Antibody mutations against a helical face of rubrerythrin

A tyrosine flanked by acidic side chains marks the binding site on this target, the rubrerythrin diiron-binding domain-containing protein from Anaeromicrobium. The site is helical and also presents leucines and lysines. The binder is an antibody Fv, numbered sequentially along each chain. All structures and outcomes here are computed, and none has been tested by experiment.

Target sequence: MKNEDILKDLLGTKTENQRMYNEFMIKSRNPELRKLFLDLRDDEMRYISELQQKIEKLEAKPNILSHVFSTRLNN

Starting antibody: VH: QVQLQQPGAELVQPGTSVRLSCKASGYTYTNDKIHWVKQRPGQGLEWIGEIFTFFGLTNYNEKFKTKATLTVDKSSSTAYMQLSSLTSEDSAVYYCTRSRVALPRLDYWGQGTLVTVSA VL: DIQMTQSPASLSASVGETVTITCRASGNISIHLAWYQQKQGKSPQLLVYNAFFLEDGVPSRFSGSESGTQYSLKINSLQPEDFGSYYCQHDFNTPWTFGSGTKLELK

Predicted structure:
Amino acid sequence: MKNEDILKDLLGTKTENQRMYNEFMIKSRNPELRKLFLDLRDDEMRYISELQQKIEKLEAKPNILSHVFSTRLNN
Amino acid sequence: QVQLQQPGAELVQPGTSVRLSCKASGYTYTNDKIHWVKQRPGQGLEWIGEIFTFFGLTNYNEKFKTKATLTVDKSSSTAYMQLSSLTSEDSAVYYCTRSRVALPRLDYWGQGTLVTVSA
Amino acid sequence: DIQMTQSPASLSASVGETVTITCRASGNISIHLAWYQQKQGKSPQLLVYNAFFLEDGVPSRFSGSESGTQYSLKINSLQPEDFGSYYCQHDFNTPWTFGSGTKLELK
């Protein structure tokens, strides 16, 4: 499985989590529980932003064909 | 600035219990877990367990389930680990460390508490 | 439980060398792998998370990679401050487990 595919799947999962926590926050009547879901939602958004930036950098890099098929991302 | 503060050392007798503390500052106890990690001198790291600070929900490494009890006091932002029935094999440094639910990496670590079980 | 088999147990190297440390997971952990550095007498510090990503403030001479169930930490152009112990750790499921460690010593 390619690193880009794994990262995009993770991005999808985090996006669904963010939406779910936002819905739970809106529906919760308990103030402490709303704060928890707000914080969970906000943390997912920060990670989504980080993932989007990392994926963007991968797609912008010069293509080294011999590395695309057998190499994981190295920083 | 996120910090996890632990006492430096505890000298205890065999057969007794000790409660180790881990006070968090620089962030709010909501969407994080506090983990506990054992390191015997000159040896590697063992994960003891975790506690979800908002709910007080715990998961233990089965090896430590009867040895360790994890609790949290949200009002003081302090996590605790009680070690029971102490033996010389419990002499180690014990770290507390944090993860966030969204990204389960151990990003901040306490300084560790050296527990010495005297013969 | 998923076991992490870390190698080598110890490694001697000179400043400026490139070294690689490996961990093998006994089962599929996808990218749920982190690397930690522990200097003598200090707490562990996070270097790499999700197999590939550097924690903020970690020098770019560190890099993580993955091939199947094998994970590697590479340190390019070794610096004096890089000597110490290194541990891999998976967070795929509980219990979380660490590799046995690699002690990186100055030759």

In the starting model, the heavy chain lies along the target from Glu32 to Tyr47. Its CDR-H2 loop covers Leu33 and Leu36, while CDR-H1 and CDR-H3 meet Leu40 and the acids around it. The light chain reaches Tyr47, Glu50 and Lys54, as well as residues near the target's N-terminus. This antibody is the current lead at the outset, and each design is made from, and compared with, the lead of the moment.

Design 1. Heavy-chain T53P and A102D, with light-chain S30G, are predicted to impair binding severely. No reliable pose emerges, so any explanation rests on the lead's contacts. Heavy-chain Ala102 in CDR-H3 rests against target Asp43 and Glu44, and its backbone hydrogen-bonds to Lys14. An aspartate here would face two like charges, a plausible source of trouble. The other two positions make little or no contact, but proline and glycine could alter their loops. The current lead stands.

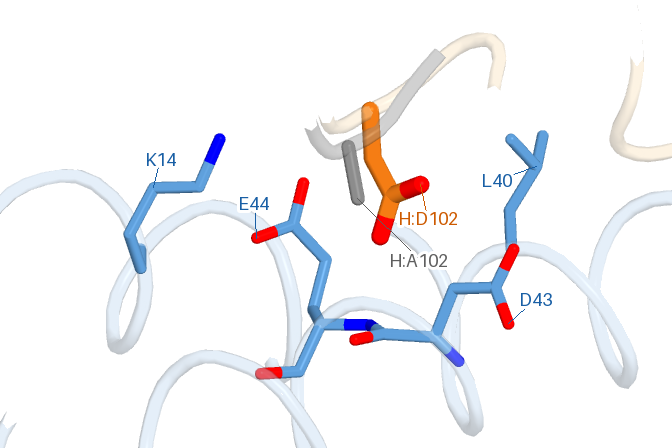
Heavy-chain A102D overlaid on the earlier pose near target Lys14, Leu40, Asp43 and Glu44, with the old side chain gray, the new one orange and target residues blue. Throughout, dashed lines are the polar contacts of just the one model drawn; the discussion ignores those that don't recur across predictions.

Design 2. Heavy-chain F52N and R100W give a much poorer predicted binder, and both are discarded. In the lead, heavy-chain Phe52 only grazes target Leu36, whereas Arg100 forms a salt bridge with Asp43. Tryptophan would relieve the arginine's proximity to the positive target Arg46, but it cannot supply the salt bridge. That trade may be unfavorable, although the model cannot place this variant with confidence and the mutations are not separated.

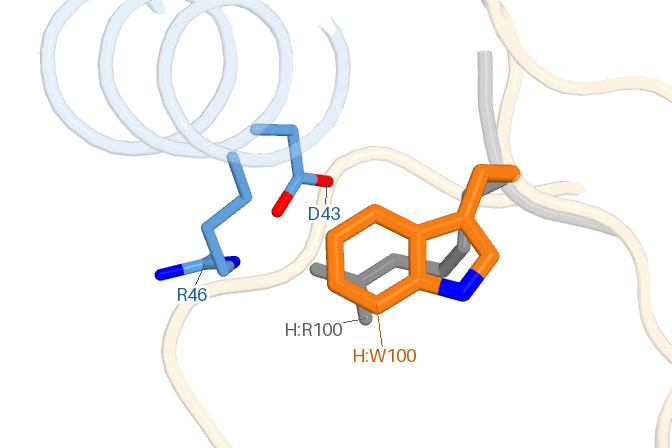
Heavy-chain R100W superimposed on the earlier pose beside target Asp43 and Arg46.

Design 3. With heavy-chain F54L and R100Y and light-chain F53L, the antibody is predicted to bind far more weakly. Heavy-chain Phe54 normally covers target Glu32, Leu33 and Leu36, and light-chain Phe53 lies against Leu7, Leu51 and Lys54. Leucine keeps their hydrophobic character but offers less surface, while tyrosine removes the charge facing Asp43. Any of these losses could explain the uncertain pose. None of the mutations is kept.

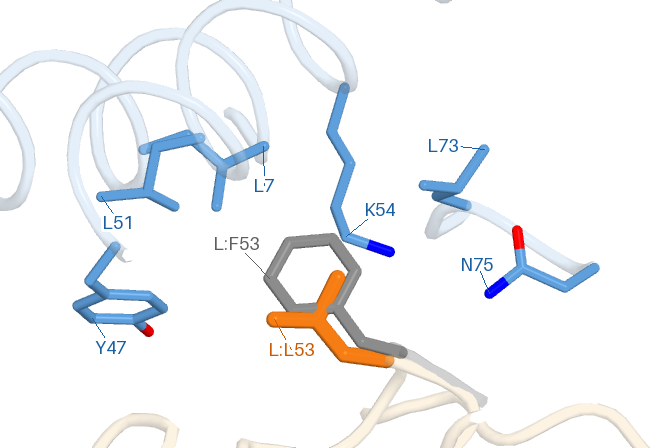
Light-chain F53L placed on the earlier pose among target Leu7, Tyr47, Leu51, Lys54, Leu73 and Asn75.

Design 4. Heavy-chain T30I and F54Y, together with light-chain F52N, are predicted to impair binding and are set aside. Isoleucine lacks the hydroxyl with which heavy-chain Thr30 hydrogen-bonds to target Asp39. Tyrosine brings a polar group to the ring beside Leu33 and Leu36, and asparagine replaces the light-chain ring that touches target Asn3. Without a dependable model of the complex, the cost cannot be divided among them.

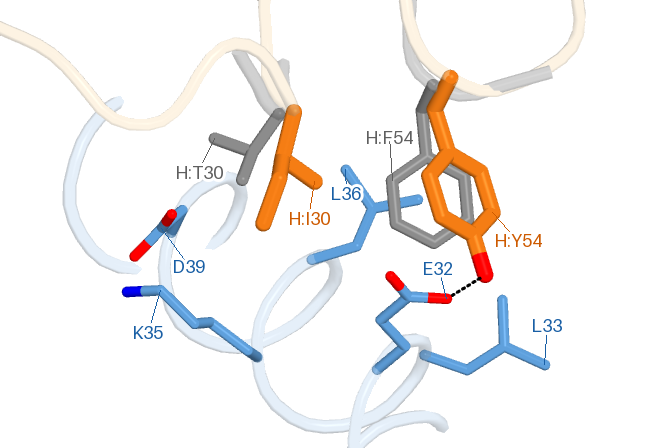
Heavy-chain F54Y and T30I with target Glu32, Leu33, Lys35, Leu36 and Asp39.

Design 5. The light-chain mutations Y49S, N50H and L54A make a poorer predicted binder. In the lead, framework Tyr49 hydrogen-bonds to target Glu50, and Asn50 in CDR-L2 hydrogen-bonds to target Tyr47. Light-chain Leu54 has no consistent contact. Serine is much shorter than tyrosine and histidine bulkier than asparagine, so the local fit may suffer, but the variant's position is too uncertain to confirm this. The current lead is unchanged.

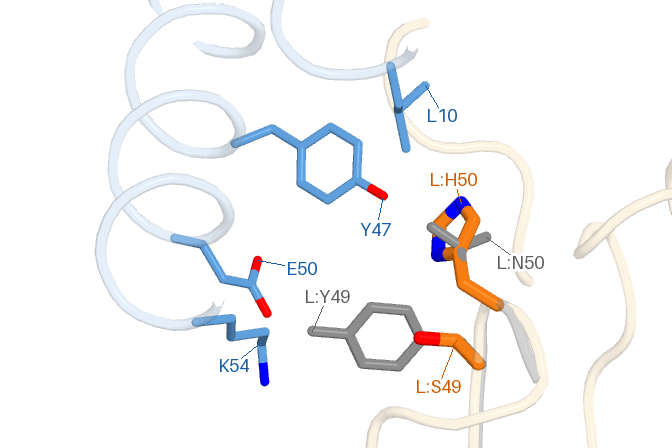
Light-chain N50H and Y49S overlaid on the earlier pose near target Leu10, Tyr47, Glu50 and Lys54.

Design 6. Heavy-chain F55Y alone is predicted to impair binding sharply. Phe55 in CDR-H2 sits against target Leu36, and adding just a hydroxyl leaves the antibody without a credible pose. A hydroxyl needs room and a hydrogen-bond partner, and this nonpolar spot may offer neither. Even a substitution that looks conservative can be costly, and the lead keeps its phenylalanine.

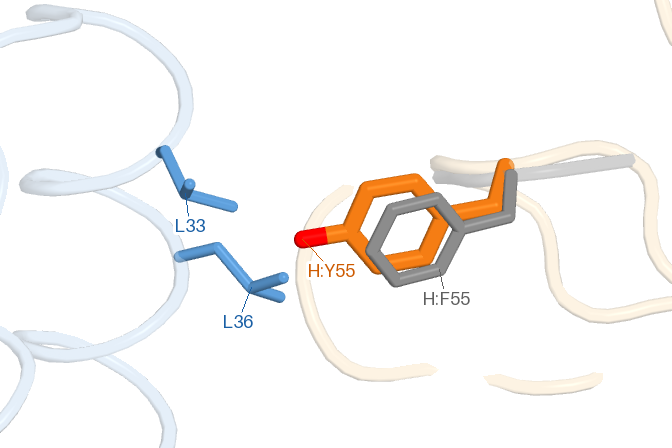
Heavy-chain F55Y set on the earlier pose next to target Leu33 and Leu36.

Design 7. The neighboring single mutation, heavy-chain F54E, also yields a far poorer predicted binder and is dropped. It exchanges the ring covering target Glu32, Leu33 and Leu36 for a carboxylate, and no well-defined complex results. The likely penalty is twofold: the leucines lose a hydrophobic partner, and a negative charge arrives beside Glu32.

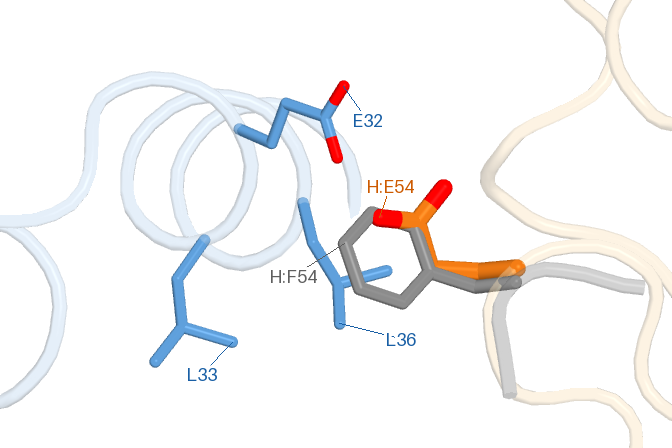
Heavy-chain F54E superimposed on the earlier pose with target Glu32, Leu33 and Leu36.

Design 8. An antibody carrying heavy-chain N31H and F55L and light-chain S30G is predicted to bind more weakly. Heavy-chain Asn31 fits against target Asp39 and Leu40, hydrogen-bonding to the backbone of Asp39 and to Asp43. Histidine may be too large for that space, and leucine may cover target Leu36 less well than phenylalanine. Light-chain Ser30 merely brushes target Ile6. The new pose is unresolved, and the current lead remains.

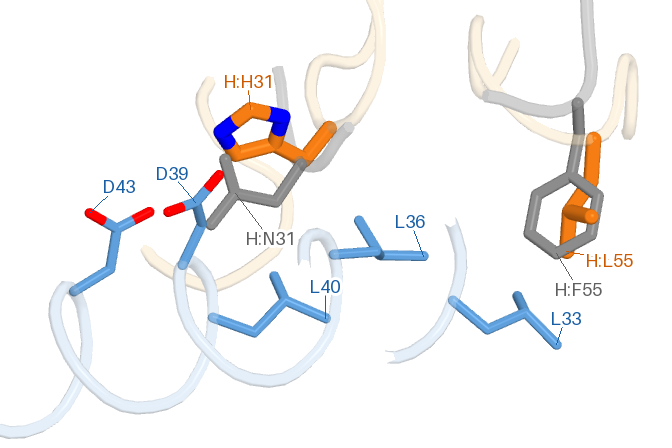
Heavy-chain N31H and F55L near target Leu33, Leu36, Asp39, Leu40 and Asp43.

Design 9. Light-chain F52D is predicted to improve binding greatly. Where the phenylalanine in CDR-L2 touched target Asn3, the aspartate forms a salt bridge with Lys54. Charge pairing appears to suit this basic end of the site better than a ring does. The whole pose also shifts. In the heavy chain, Arg105 gains a salt bridge with target Glu50, and Arg100 and Leu103 settle against Asp43. Hydrogen bonds are lost from heavy-chain Thr30 and Asn31 to target Asp39, and from Ala102 to Lys14. The single mutation accounts for the gain, though part of it may come through this rearrangement. This design becomes the current lead.

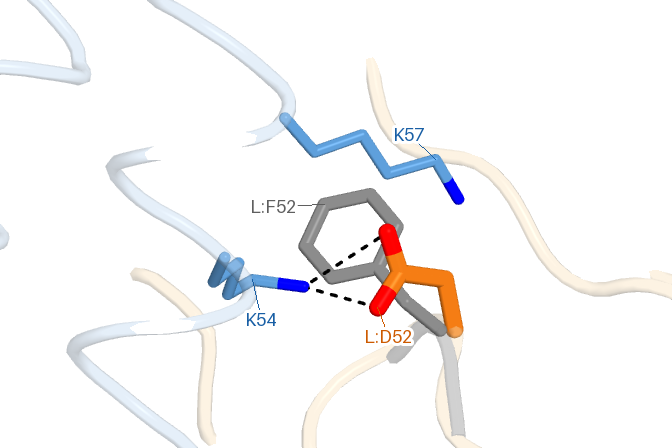
Light-chain F52D beside target Lys54 and Lys57, with the old binder overlaid on the new pose.

Design 10. Heavy-chain F52L, F54Y and F55S together are predicted to bind much more weakly than the new lead. All three phenylalanines now contact target Leu36, with Phe54 also reaching Glu32 and Leu33. The mutations make this cluster smaller and more polar, and the antibody no longer docks convincingly. The result fits the hydrophobic preference suggested by designs 6 and 7, and the phenylalanines stay.

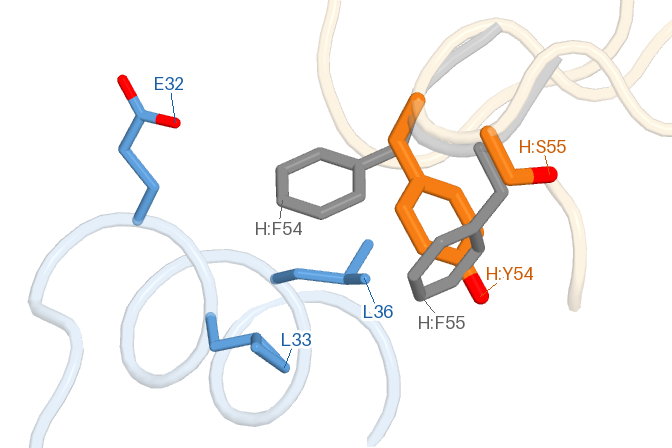
Heavy-chain F54Y and F55S placed on the earlier pose near target Glu32, Leu33 and Leu36.

Design 11. Heavy-chain F55L with light-chain H32Y and D52F gives a far poorer predicted binder. Restoring phenylalanine at light-chain position 52 removes the salt bridge to target Lys54, and design 9 suggests that this matters. The smaller side chain against target Leu36 may add to the loss, as may enlarging light-chain His32, which lightly touches target Leu10 and Tyr47. No trustworthy pose is available to settle the question, and the current lead is retained.

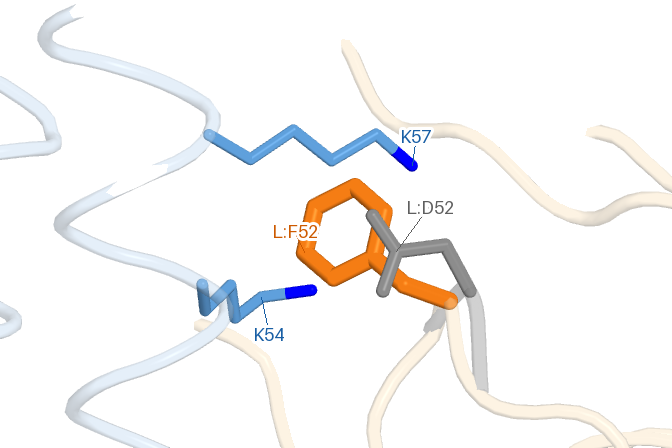
Light-chain D52F overlaid on the earlier pose beside target Lys54 and Lys57.

Design 12. The heavy-chain pair F54V and L103K is predicted to impair binding heavily. Valine offers much less surface to the target's Leu33 and Leu36. In CDR-H3, Leu103 lies against target Asp43 and Tyr47. A lysine might pair with nearby acids, but it would sacrifice compact hydrophobic packing and bring positive charge near target Arg46. These remain possibilities, since the complex is not reliably modelled. Neither mutation goes forward.

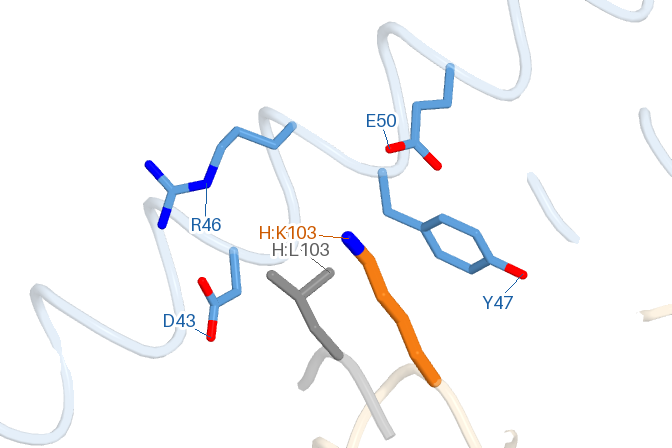
Heavy-chain L103K among target Asp43, Arg46, Tyr47 and Glu50.

Design 13. Heavy-chain N31S and A102H, with light-chain N50Y, are predicted to bind more tightly. Heavy-chain Ser31 keeps the asparagine's packing against target Asp39 and Leu40 and its hydrogen bond to Asp43. Heavy-chain His102 reaches farther than alanine, lying against target Tyr21, Glu44 and Tyr47. It hydrogen-bonds to Tyr21 and, through its backbone, to Lys14. A polar ring plausibly suits this mix of aromatic and acidic neighbors better than the aspartate of design 1. At light-chain position 50, a backbone hydrogen bond to target Lys54 gives way to packing against Leu10.

The pose moves again. Heavy-chain Thr30 regains its hydrogen bond to target Asp39 and packs against both that residue and Leu36, while the heavy-chain contacts gained in design 9 are lost. No one mutation can be credited, and all three enter the current lead.

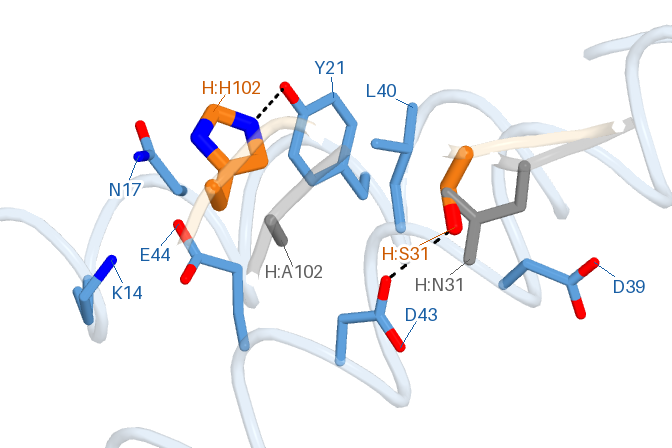
Heavy-chain A102H and N31S with target Lys14, Asn17, Tyr21, Asp39, Leu40, Asp43 and Glu44.

Design 14. Combining heavy-chain S31R and R100M with light-chain Y49G produces a much poorer predicted binder. Methionine cannot maintain the salt bridge to target Asp43, and arginine may overcrowd the place that serine fills beside Asp39 and Leu40. Glycine removes the light-chain side chain that hydrogen-bonds to target Glu50. The new arginine evidently does not rescue the combination, which finds no convincing pose. The current lead holds.

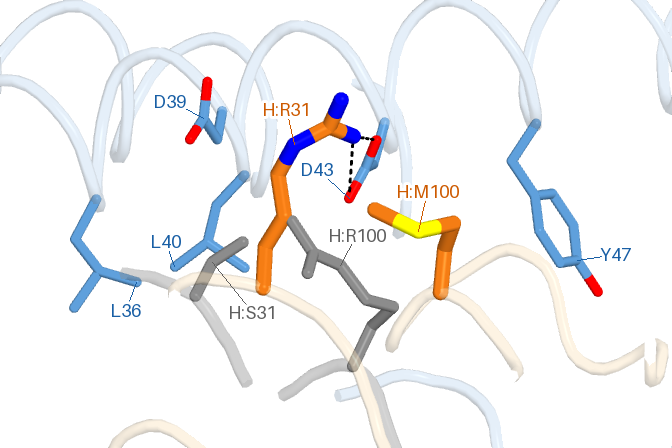
Heavy-chain S31R and R100M near target Leu36, Asp39, Leu40, Asp43 and Tyr47.

Design 15. Light-chain H32D and Y49L are predicted to improve binding. Their own contacts do not explain why: position 32 has no persistent target contact before or after, and Leu49 only skims target Glu50, to which the tyrosine was hydrogen-bonded. That particular bond is therefore dispensable here. The benefit may come from another shift in pose, which brings heavy-chain Arg100 and Leu103 back against target Asp43 and puts His102 against Leu40. Heavy-chain His102 loses its contacts with target Lys14 and Tyr47, and light-chain Ile31 leaves target Ile6. Both mutations are kept.

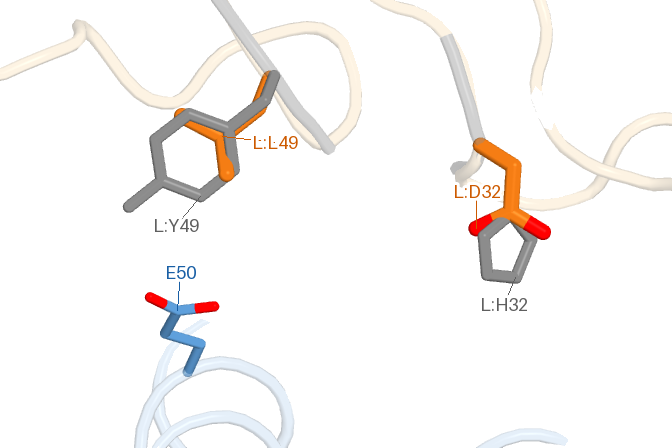
Light-chain Y49L and H32D with target Glu50, the old binder superimposed on the new pose.

Design 15 is the best overall, a far better predicted binder than the starting antibody, with a confidently modelled interface. It carries heavy-chain N31S and A102H and light-chain H32D, Y49L, N50Y and F52D.

Final antibody: VH: QVQLQQPGAELVQPGTSVRLSCKASGYTYTSDKIHWVKQRPGQGLEWIGEIFTFFGLTNYNEKFKTKATLTVDKSSSTAYMQLSSLTSEDSAVYYCTRSRVHLPRLDYWGQGTLVTVSA VL: DIQMTQSPASLSASVGETVTITCRASGNISIDLAWYQQKQGKSPQLLVLYADFLEDGVPSRFSGSESGTQYSLKINSLQPEDFGSYYCQHDFNTPWTFGSGTKLELK

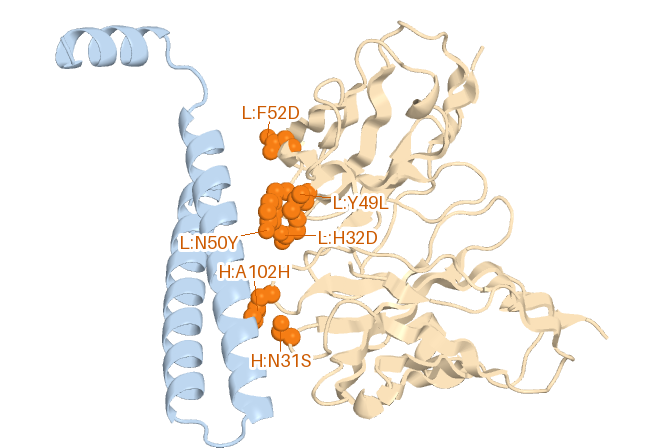
The whole final complex, with the target pale blue, the binder pale orange and the side chains that differ from the start shown as orange spheres.

The predictions favor a binder that follows the changing chemistry along this helical face. Target Leu33 and Leu36 call for nonpolar rings, supplied by heavy-chain Phe54 and Phe55 with Phe52 alongside. The acidic middle suits small hydrogen-bonding residues at heavy-chain positions 30 and 31, and positive charge from Arg100, which finally pairs with target Asp39 and Asp43, and Arg105, which pairs with Glu50. Heavy-chain Val101 and Leu103 provide hydrophobic packing against target Leu40 and Tyr47, respectively, and His102 offers a polar ring to Tyr21 and Glu44.

At the basic end, the predictions favor negative charge. Light-chain Asp52, the clearest single gain, ends up paired with target Lys54 and Lys57, and framework Glu66 also pairs with Lys54. Light-chain Tyr50 and Phe53 add aromatic packing around target Tyr47, Glu50, Gln53 and Lys54.

The firmest predicted warnings are against an acid at heavy-chain position 54 and an added hydroxyl at position 55. Removing heavy-chain Arg100, enlarging heavy-chain position 31, placing an acid at heavy-chain position 102 and trimming light-chain position 49 to serine or glycine also look unfavorable, but each is seen only alongside other mutations.